# Mutating an antibody Fv against a macadamia NAC domain protein

Target, from Macadamia integrifolia NAC domain-containing protein 2-like isoform X1: MDRGKEVKVSIPDLPGVRFRPDDCEVLYFLKDKLLGRLELPPGLIQENIDPYIYDPMELPKGDGFKRDKKAFFFTNKKENQTTKDGFWGHTTTEHIFDHDHILGLKKELVFSWAIQNQIIKTNWVSHEYSISPAIFSDEERRSIGEKIESYVVCGIHYKFVDPYDMSDEE

Starting Fv, heavy and light variable domains: VH: QVQLVQSGAEVKKPGASVKVSCKASGYTFTNADIQWVRQAPGQGLEWMGEIFPFLDDTEYTENFKDRVTMTRDTSTSTVYMELSSLRSEDTAVYYCARVFITDDYLGYADVWGQGTLVTVSS VL: DIQMTQSPSSLSASVGDRVTITCGASENIKDDLNWYQQKPGKAPKLLIYGADNLEDGVPSRFSGSGSGTDFTLTISSLQPEDFATYYCQNIGALPYTFGQGTKVEIK

Predicted starting complex, target first:
Amino acid sequence: MDRGKEVKVSIPDLPGVRFRPDDCEVLYFLKDKLLGRLELPPGLIQENIDPYIYDPMELPKGDGFKRDKKAFFFTNKKENQTTKDGFWGHTTTEHIFDHDHILGLKKELVFSWAIQNQIIKTNWVSHEYSISPAIFSDEERRSIGEKIESYVVCGIHYKFVDPYDMSDEE
Amino acid sequence: QVQLVQSGAEVKKPGASVKVSCKASGYTFTNADIQWVRQAPGQGLEWMGEIFPFLDDTEYTENFKDRVTMTRDTSTSTVYMELSSLRSEDTAVYYCARVFITDDYLGYADVWGQGTLVTVSS
Amino acid sequence: DIQMTQSPSSLSASVGDRVTITCGASENIKDDLNWYQQKPGKAPKLLIYGADNLEDGVPSRFSGSGSGTDFTLTISSLQPEDFATYYCQNIGALPYTFGQGTKVEIK
């Protein structure tokens, strides 16, 4: 139990406990992964699946998705996030701070079907987290190399739509 | 204008089954979970389980796992809760409730059905 | 299962009183706790979600606090319409158990 740390890490301890890291916690997981010291149970953040090449219904989401409503992946940034029947489109970028210091970026991507010259926006969302190089020492940056800027965490989920805004959603 | 309208009261004998319906309107049925909560007379609330209509995913409390089935019909925007092998202690009001899930995945029951009284008489 | 223990089980109070209800979880559930109000013959009504977020339309005299295992619902100045039973609900781990309830009665 890490109650004494400035940034709490949300680690499931019992069956049924949800894995719901906040933005800072996700970025600290990425930092620890890059430094070779991540201590999460296997499978909470998947490593060997590129989530962006799948239509989201086809994406293997892991054992915890039913419980957590979200699946997390370590992956590398890509220029092109096209799938068999659609694509992931970038919508917004947000800076994530720990107190006064930028920790990283959070991008939102939305999946759209691209079928027969139609683009149909869905409620499938990815939150893609990139760590800031500034949080590493010079020695750490040399040790990790280019992965600091290319390695990311993605959280994939189905966004529930506000009832009052039904006309804008599919 | 979000509404959950439940089926009417039922009287059952021990050993029978009951199937309570919960019809949703005013929102996209597949975009929210429906949970079921019961309340025996003079007692507190008891969470029974939930269903996510989009993926047809269900979760049940261990106490009910062998006796409860939750299903949905997306064409009528209706969820069903079926409880089998009824006993006198199953006499309760059964509520369905819509669970709104925030962007940080915090769920809360913001809209409730009117409740369905199920009486199991010996 | 996470056990949710409310205290007190019942209390008597007068209009204008400050009322405090506590809810203890058997395991750490962070901020993942909701509070509901229920009047006789009615469905529960959401008051507070995520330990301290006031639901739209709920009067500001209601507030929630706490994290981890210890949570509190406070009514700063009790009104006639606040005589009801109050429930906490764990939403941090399946199953999403409720506390046993706290009945607030007229003194």

The site spans target loops at S10–R20, K69–K70 and F160–M166, helical residues F65–R67, and strand residues W124 and Y158. Numbering is sequential along each chain. Binder residues are marked heavy or light, and all others belong to the target.

Every structure and binding outcome here is computed, not measured. The starting Fv is the first running best, although it cannot be placed reliably on the target.

## Candidate 1: light A to I at position 93

With the starting placement uncertain, light A93 in CDR-L3 has no known partners. Against the running best, the isoleucine variant loses on predicted affinity and is dropped. Its placement is also unresolved, so no contact explains the loss.

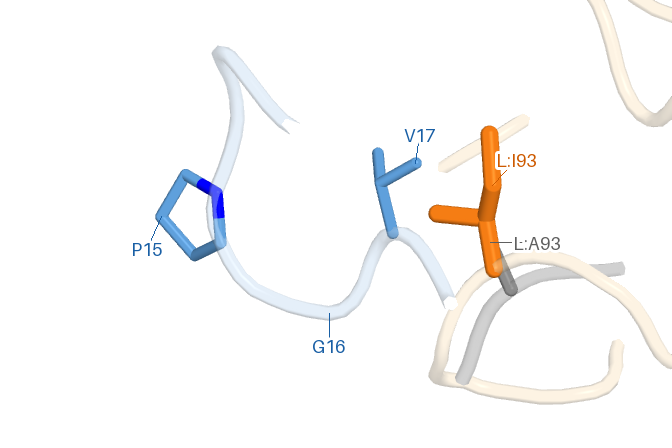
Light A to I at position 93 near target P15, G16 and V17, with the old side chain gray, the new one orange and target residues blue. Throughout, dashed lines are the polar contacts of just the one model drawn; the text follows the consensus of the predictions, so the two can differ.

## Candidate 2: heavy G to W at position 26 and D to W at position 104

Neither heavy G26 in CDR-H1 nor heavy D104 in CDR-H3 has assignable contacts. The computed outcome is negative for binding, and both mutations are discarded. Two large aromatic rings bring no dependable docking, and their effects cannot be separated.

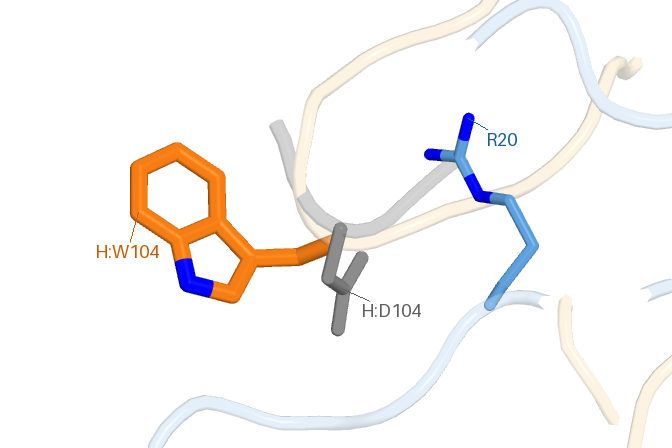
Heavy D to W at position 104, shown with target R20.

## Candidate 3: heavy F to Y at position 54

Heavy F54 sits in CDR-H2, its partners likewise unknown. Against the running best, tyrosine likely wins on binding, and it carries forward.

The Fv now takes a defined position, with heavy Y54 against target M57, W124 and Y158. A ring suits these sulfur-containing and aromatic neighbors. Phenylalanine has one too, however, and no hydrogen bond appears that would explain the hydroxyl's benefit.

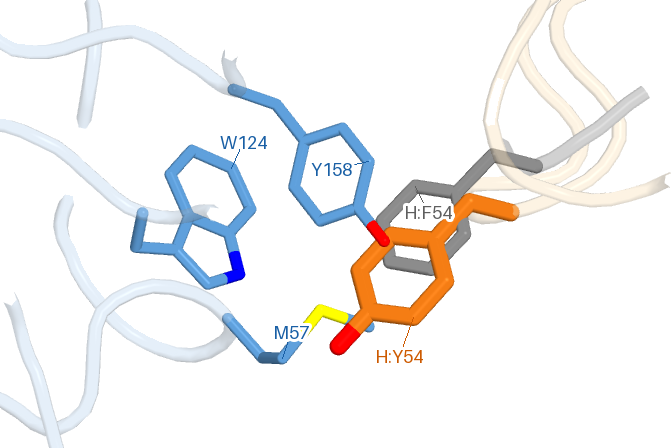
Heavy F to Y at position 54 beside target M57, W124 and Y158.

## Candidate 4: heavy A to I at position 32

Heavy A32 in CDR-H1 just grazes target F160. Isoleucine probably leaves the binder holding the target far less tightly, and alanine stays. The model loses its defined placement, perhaps because a branched side chain needs more room than this position offers.

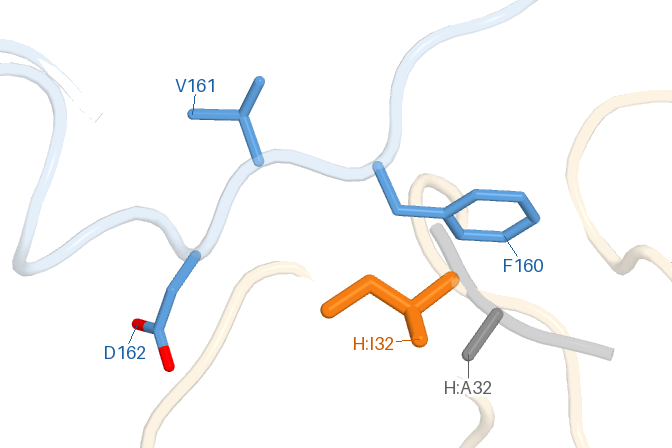
Heavy A to I at position 32 near target F160, V161 and D162.

## Candidate 5: light K to R at position 30 and L to F at position 94

Light K30 in CDR-L1 touches target S10 and hydrogen-bonds to the backbone of R20, close to that residue's like charge. Light L94 in CDR-L3 rests against R67 and makes a backbone-to-backbone hydrogen bond with G16. Predicted binding after the two mutations is stronger, and both enter the running best.

Light R30 forms a salt bridge with target E25, while light F94 keeps the leucine's partners. Heavy E59 gains packing and a salt bridge with R67, and heavy T58 loses a backbone hydrogen bond to K66. Better charge pairing plausibly helps, but neither mutation can be credited alone.

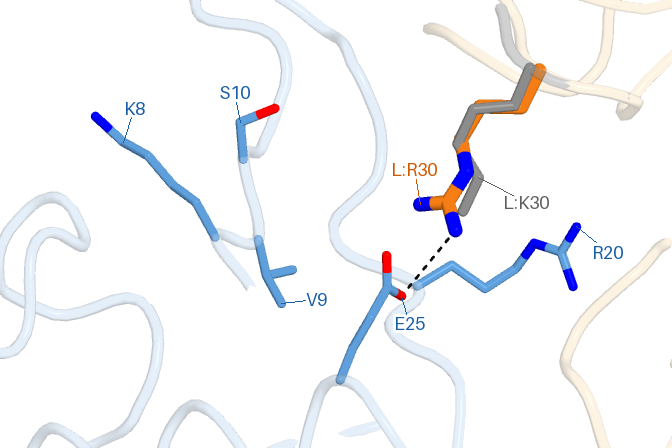
Light K to R at position 30 with target K8, V9, S10, R20 and E25.

## Candidate 6: heavy L to R at position 55

Heavy L55 in CDR-H2 leans on target W124. The arginine variant loses heavily on predicted affinity, so leucine remains. The Fv no longer docks convincingly. A charged group is probably costly to bury where a nonpolar side chain covers the tryptophan.

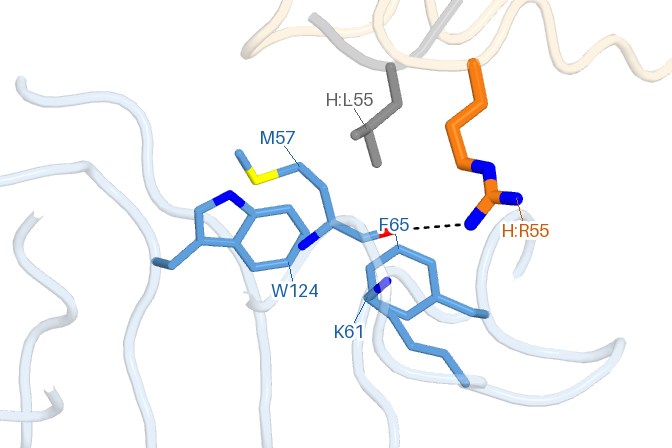
Heavy L to R at position 55 among target M57, K61, F65 and W124.

## Candidate 7: heavy Y to N at position 27 and D to N at position 33

In CDR-H1, heavy Y27 makes no lasting contact, while heavy D33 forms a salt bridge with target K69 and lies against F160. The computed outcome is roughly flat for binding, and the running best stands.

Heavy N27 also stays clear of the target, and neutral heavy N33 only brushes K69 and F160. The contacts do not explain why losing the salt bridge costs so little here.

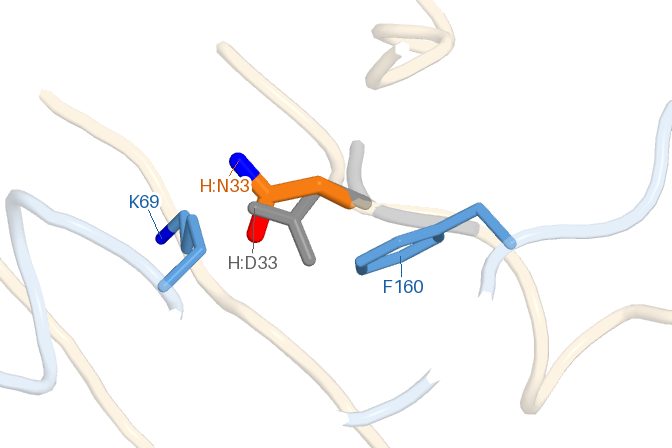
Heavy D to N at position 33 beside target K69 and F160.

## Candidate 8: heavy Y to F at position 105

Heavy Y105 in CDR-H3 touches target R20 and K70 and hydrogen-bonds to the latter. Phenylalanine likely ties on binding and is not adopted.

Heavy F105 loses that bond but adds contact with K69 and H157 and a backbone hydrogen bond to R18. Heavy F100 meanwhile leaves F160. These exchanges may cancel, making the hydroxyl dispensable.

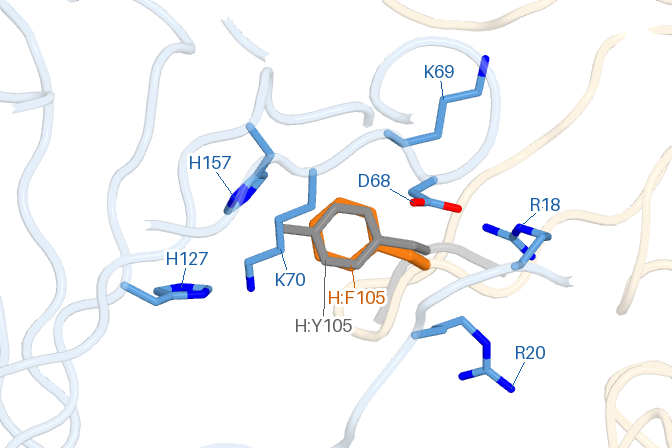
Heavy Y to F at position 105 with target R18, R20, K69, K70 and H157.

## Candidate 9: heavy D to N at position 33

Heavy D33, paired with target K69 and touching F160, now changes by itself. The mutation probably leaves the binder attached much less tightly, and aspartate is retained.

Heavy N33 again makes only glancing contact, and heavy E59 loses its packing against R67. An amide cannot balance the lysine's charge, which could account for the drop. Yet the same mutation ties when combined with heavy N27, for no evident reason, so the charge's value may depend on context.

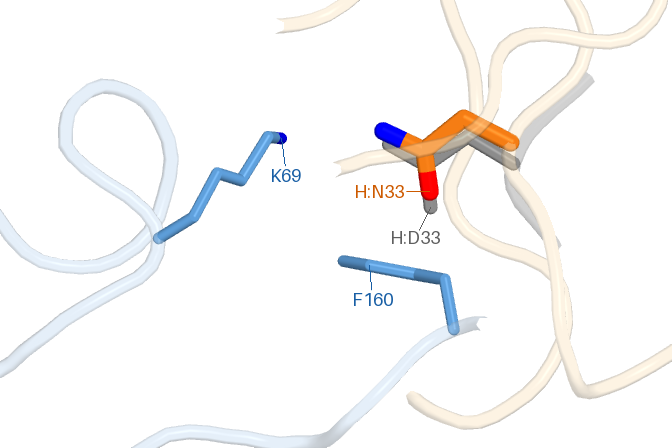
The single mutation of heavy D to N at position 33, with target K69 and F160.

## Candidate 10: heavy Y to L at position 54 and L to F at position 55

Heavy Y54 contacts target M57, W124 and Y158, while heavy L55 reaches only W124. Modelled binding after this double mutation is stronger, and it becomes the running best.

The Fv repositions, with heavy L54 against Y158 and heavy F55 against F65, W124 and Y158. Heavy F52 trades Y158 for K69, heavy D103 gains a backbone hydrogen bond to R20, and light N28 meets P12. Heavy N31 gives up hydrogen bonds to N123 and Y158. Moving the ring along by one residue may fit the aromatic cluster better, though the gain belongs to the pair.

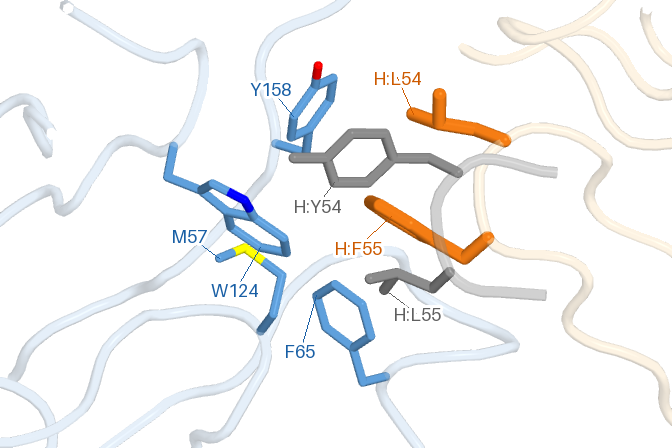
Heavy Y to L at position 54 and L to F at position 55, with target M57, F65, W124 and Y158.

## Candidate 11: heavy I to F at position 101 and G to L at position 107

In CDR-H3, heavy I101 lies against target K69, and heavy G107 has no consistent partner. This variant loses by a wide margin on predicted affinity and is set aside.

Heavy F101 reaches K69 and F160, and heavy L107 meets R18, but the Fv moves. Heavy D104 and Y105 gain backbone hydrogen bonds, while heavy T102 loses its bond to R20. Heavy F55 also leaves Y158, and heavy F100 leaves P163. The added bulk seems to displace more useful contacts than it creates.

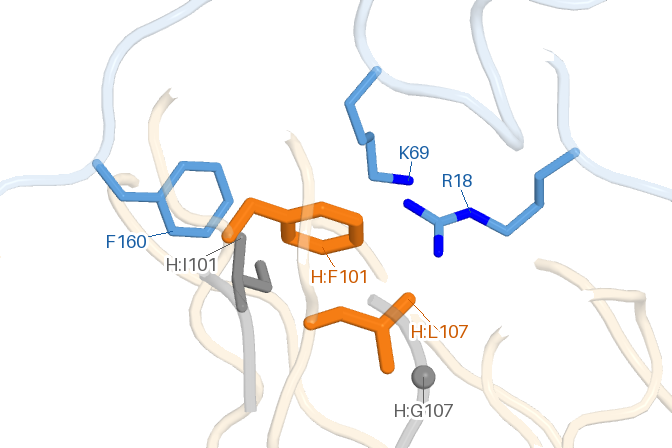
Heavy I to F at position 101 and G to L at position 107, with target R18, K69 and F160.

## Candidate 12: heavy G to L at position 107

Heavy G107, which makes no persistent target contact, now changes alone. The computed outcome is negative for binding, and glycine stays.

Heavy L107 touches target R18 and K69, and the Fv again shifts. Despite gains that include a salt bridge from heavy D57 to K66, heavy F52 loses K69 and F160, and heavy F55 loses Y158. Glycine may provide space or flexibility that the loop needs. The milder drop suggests that heavy F101 adds to the previous candidate's penalty.

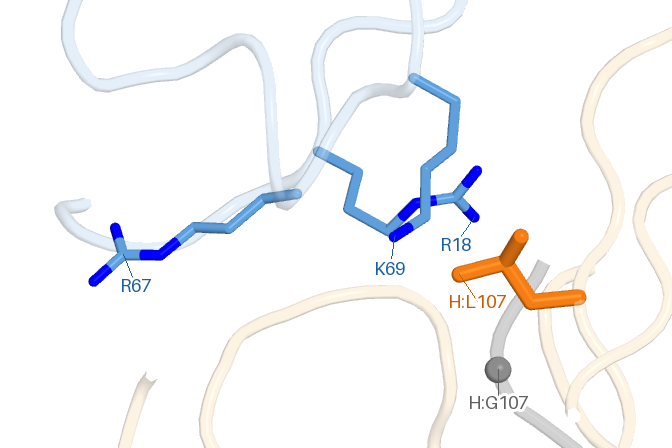
Heavy G to L at position 107 near target R18, R67 and K69.

## Candidate 13: light R to Y at position 30

In the current arrangement, light R30 rests against target P12 and hydrogen-bonds to the backbone of R18. Tyrosine likely loses badly on binding and is not kept. No reliable docking remains. A rigid, neutral ring probably cannot reproduce the reach and hydrogen bonding of a flexible, basic side chain.

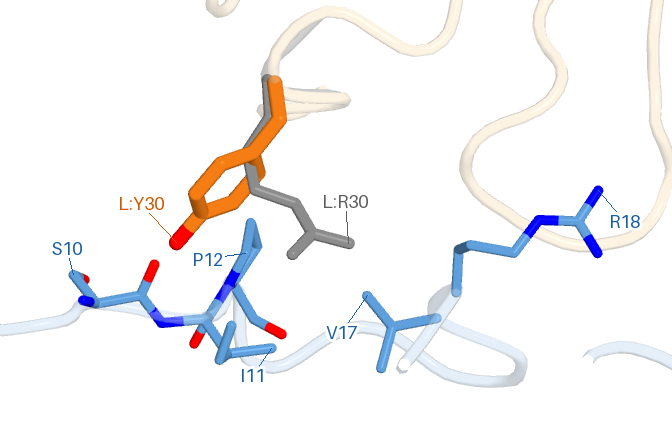
Light R to Y at position 30, overlaid on the earlier design's pose, with target S10, I11, P12, V17 and R18.

## Candidate 14: heavy F to V at position 55

Heavy F55 contacts target F65, W124 and Y158. Valine probably leaves the binder gripping the target far less tightly, so phenylalanine remains.

Heavy V55 reaches only M57. As the Fv resettles, heavy F100 gains V161 and D162, but light N28 and R30 lose P12, and light R30 loses its bond to R18. Being nonpolar seems insufficient here without the size to reach the aromatic cluster.

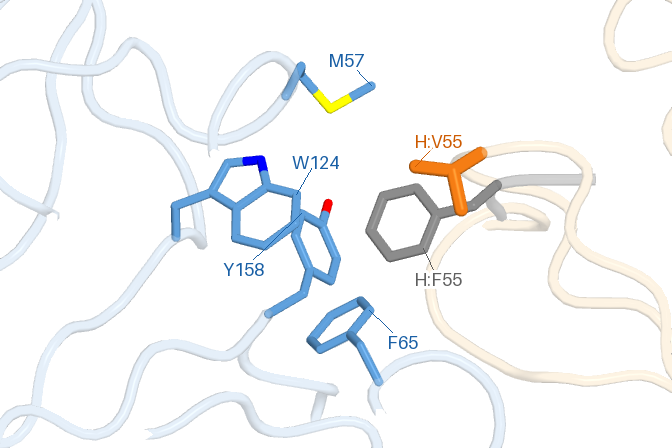
Heavy F to V at position 55 with target M57, F65, W124 and Y158.

## Candidate 15: heavy F to S at position 55 and L to Y at position 106

Heavy F55 sits against target F65, W124 and Y158, while heavy L106 in CDR-H3 skims R18. Predicted binding after these mutations is much weaker, and neither is kept.

Heavy S55 has no stable partner, and heavy Y106 only grazes R20. The binder moves, and heavy T102 and D103 lose their backbone hydrogen bonds to R20. Losing the ring is a plausible cause, as with valine, but the tyrosine may contribute.

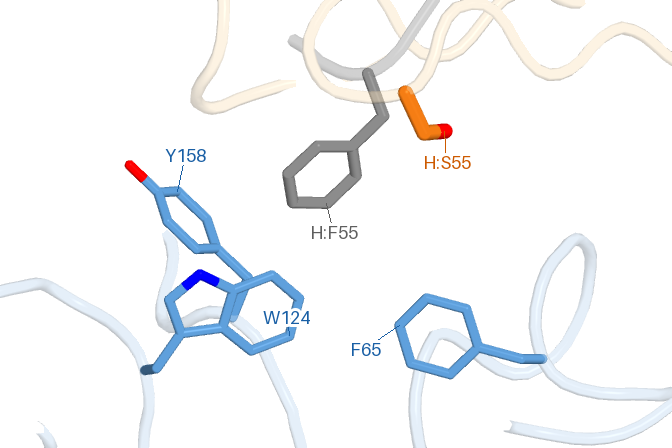
Heavy F to S at position 55 near target F65, W124 and Y158.

## Candidate 16: heavy F to G at position 100

Heavy F100 in CDR-H3 lies against target P163. The glycine variant about ties on predicted affinity, leaving the running best unchanged.

Heavy G100 loses that contact. Light R30 and D32 gain salt bridges with E25 and R18 respectively, while light R30, I91 and Y96 lose their interactions with R18. The ring appears replaceable, perhaps because the light chain finds compensating contacts.

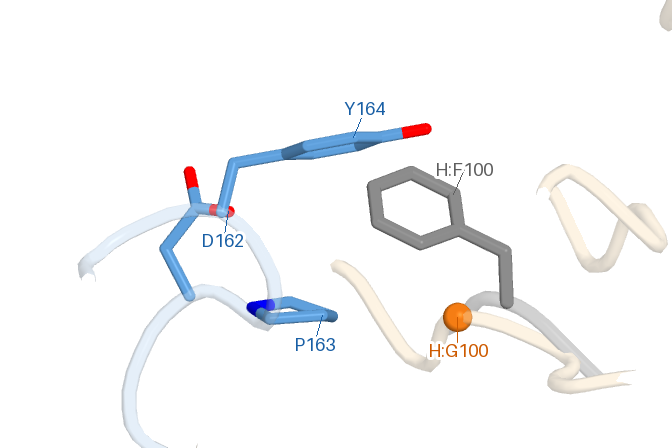
Heavy F to G at position 100 near target D162, P163 and Y164.

## What the predictions favor against this target

The best design overall is candidate 10: VH: QVQLVQSGAEVKKPGASVKVSCKASGYTFTNADIQWVRQAPGQGLEWMGEIFPLFDDTEYTENFKDRVTMTRDTSTSTVYMELSSLRSEDTAVYYCARVFITDDYLGYADVWGQGTLVTVSS VL: DIQMTQSPSSLSASVGDRVTITCGASENIRDDLNWYQQKPGKAPKLLIYGADNLEDGVPSRFSGSGSGTDFTLTISSLQPEDFATYYCQNIGAFPYTFGQGTKVEIK

It differs from the start at heavy L54 and F55 and light R30 and F94. Its predicted binding is far better, and its modelled interface carries moderate confidence.

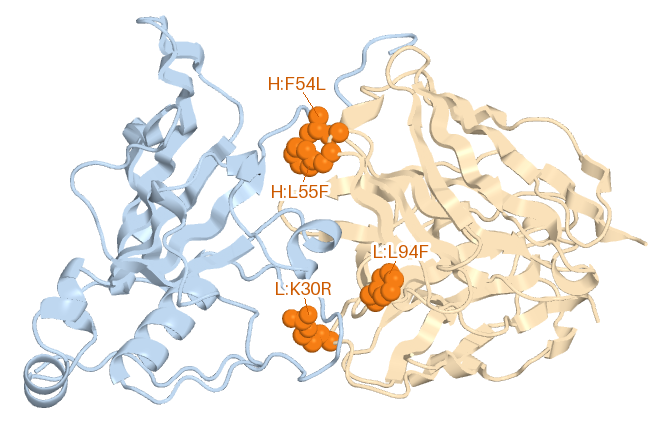
The final complex, with the target pale blue, the binder pale orange and side chains that differ from the start as orange spheres.

The predictions favor a large nonpolar side chain at heavy 55 against target F65, W124 and Y158, with phenylalanine next to heavy L54 the best combination tried. They also favor a long basic residue at light 30, where arginine meets P12 and the R18 backbone.

Acidic residues suit the target's basic stretch. Heavy E59 pairs with R67 and heavy D33 with K69, though the evidence on the aspartate is mixed. Heavy F52 and I101 add packing around K69. Backbone hydrogen bonds hold the G16–R20 loop through light I91, G92 and F94 and heavy T102 and D103. The heavy F100 ring and heavy Y105 hydroxyl appear optional.

The predictions argue against small or positively charged residues at heavy 55, tyrosine at light 30, and extra bulk at heavy 32, heavy 107 and possibly heavy 101. They favor side chains that fill the aromatic patch while leaving the surrounding contacts in place.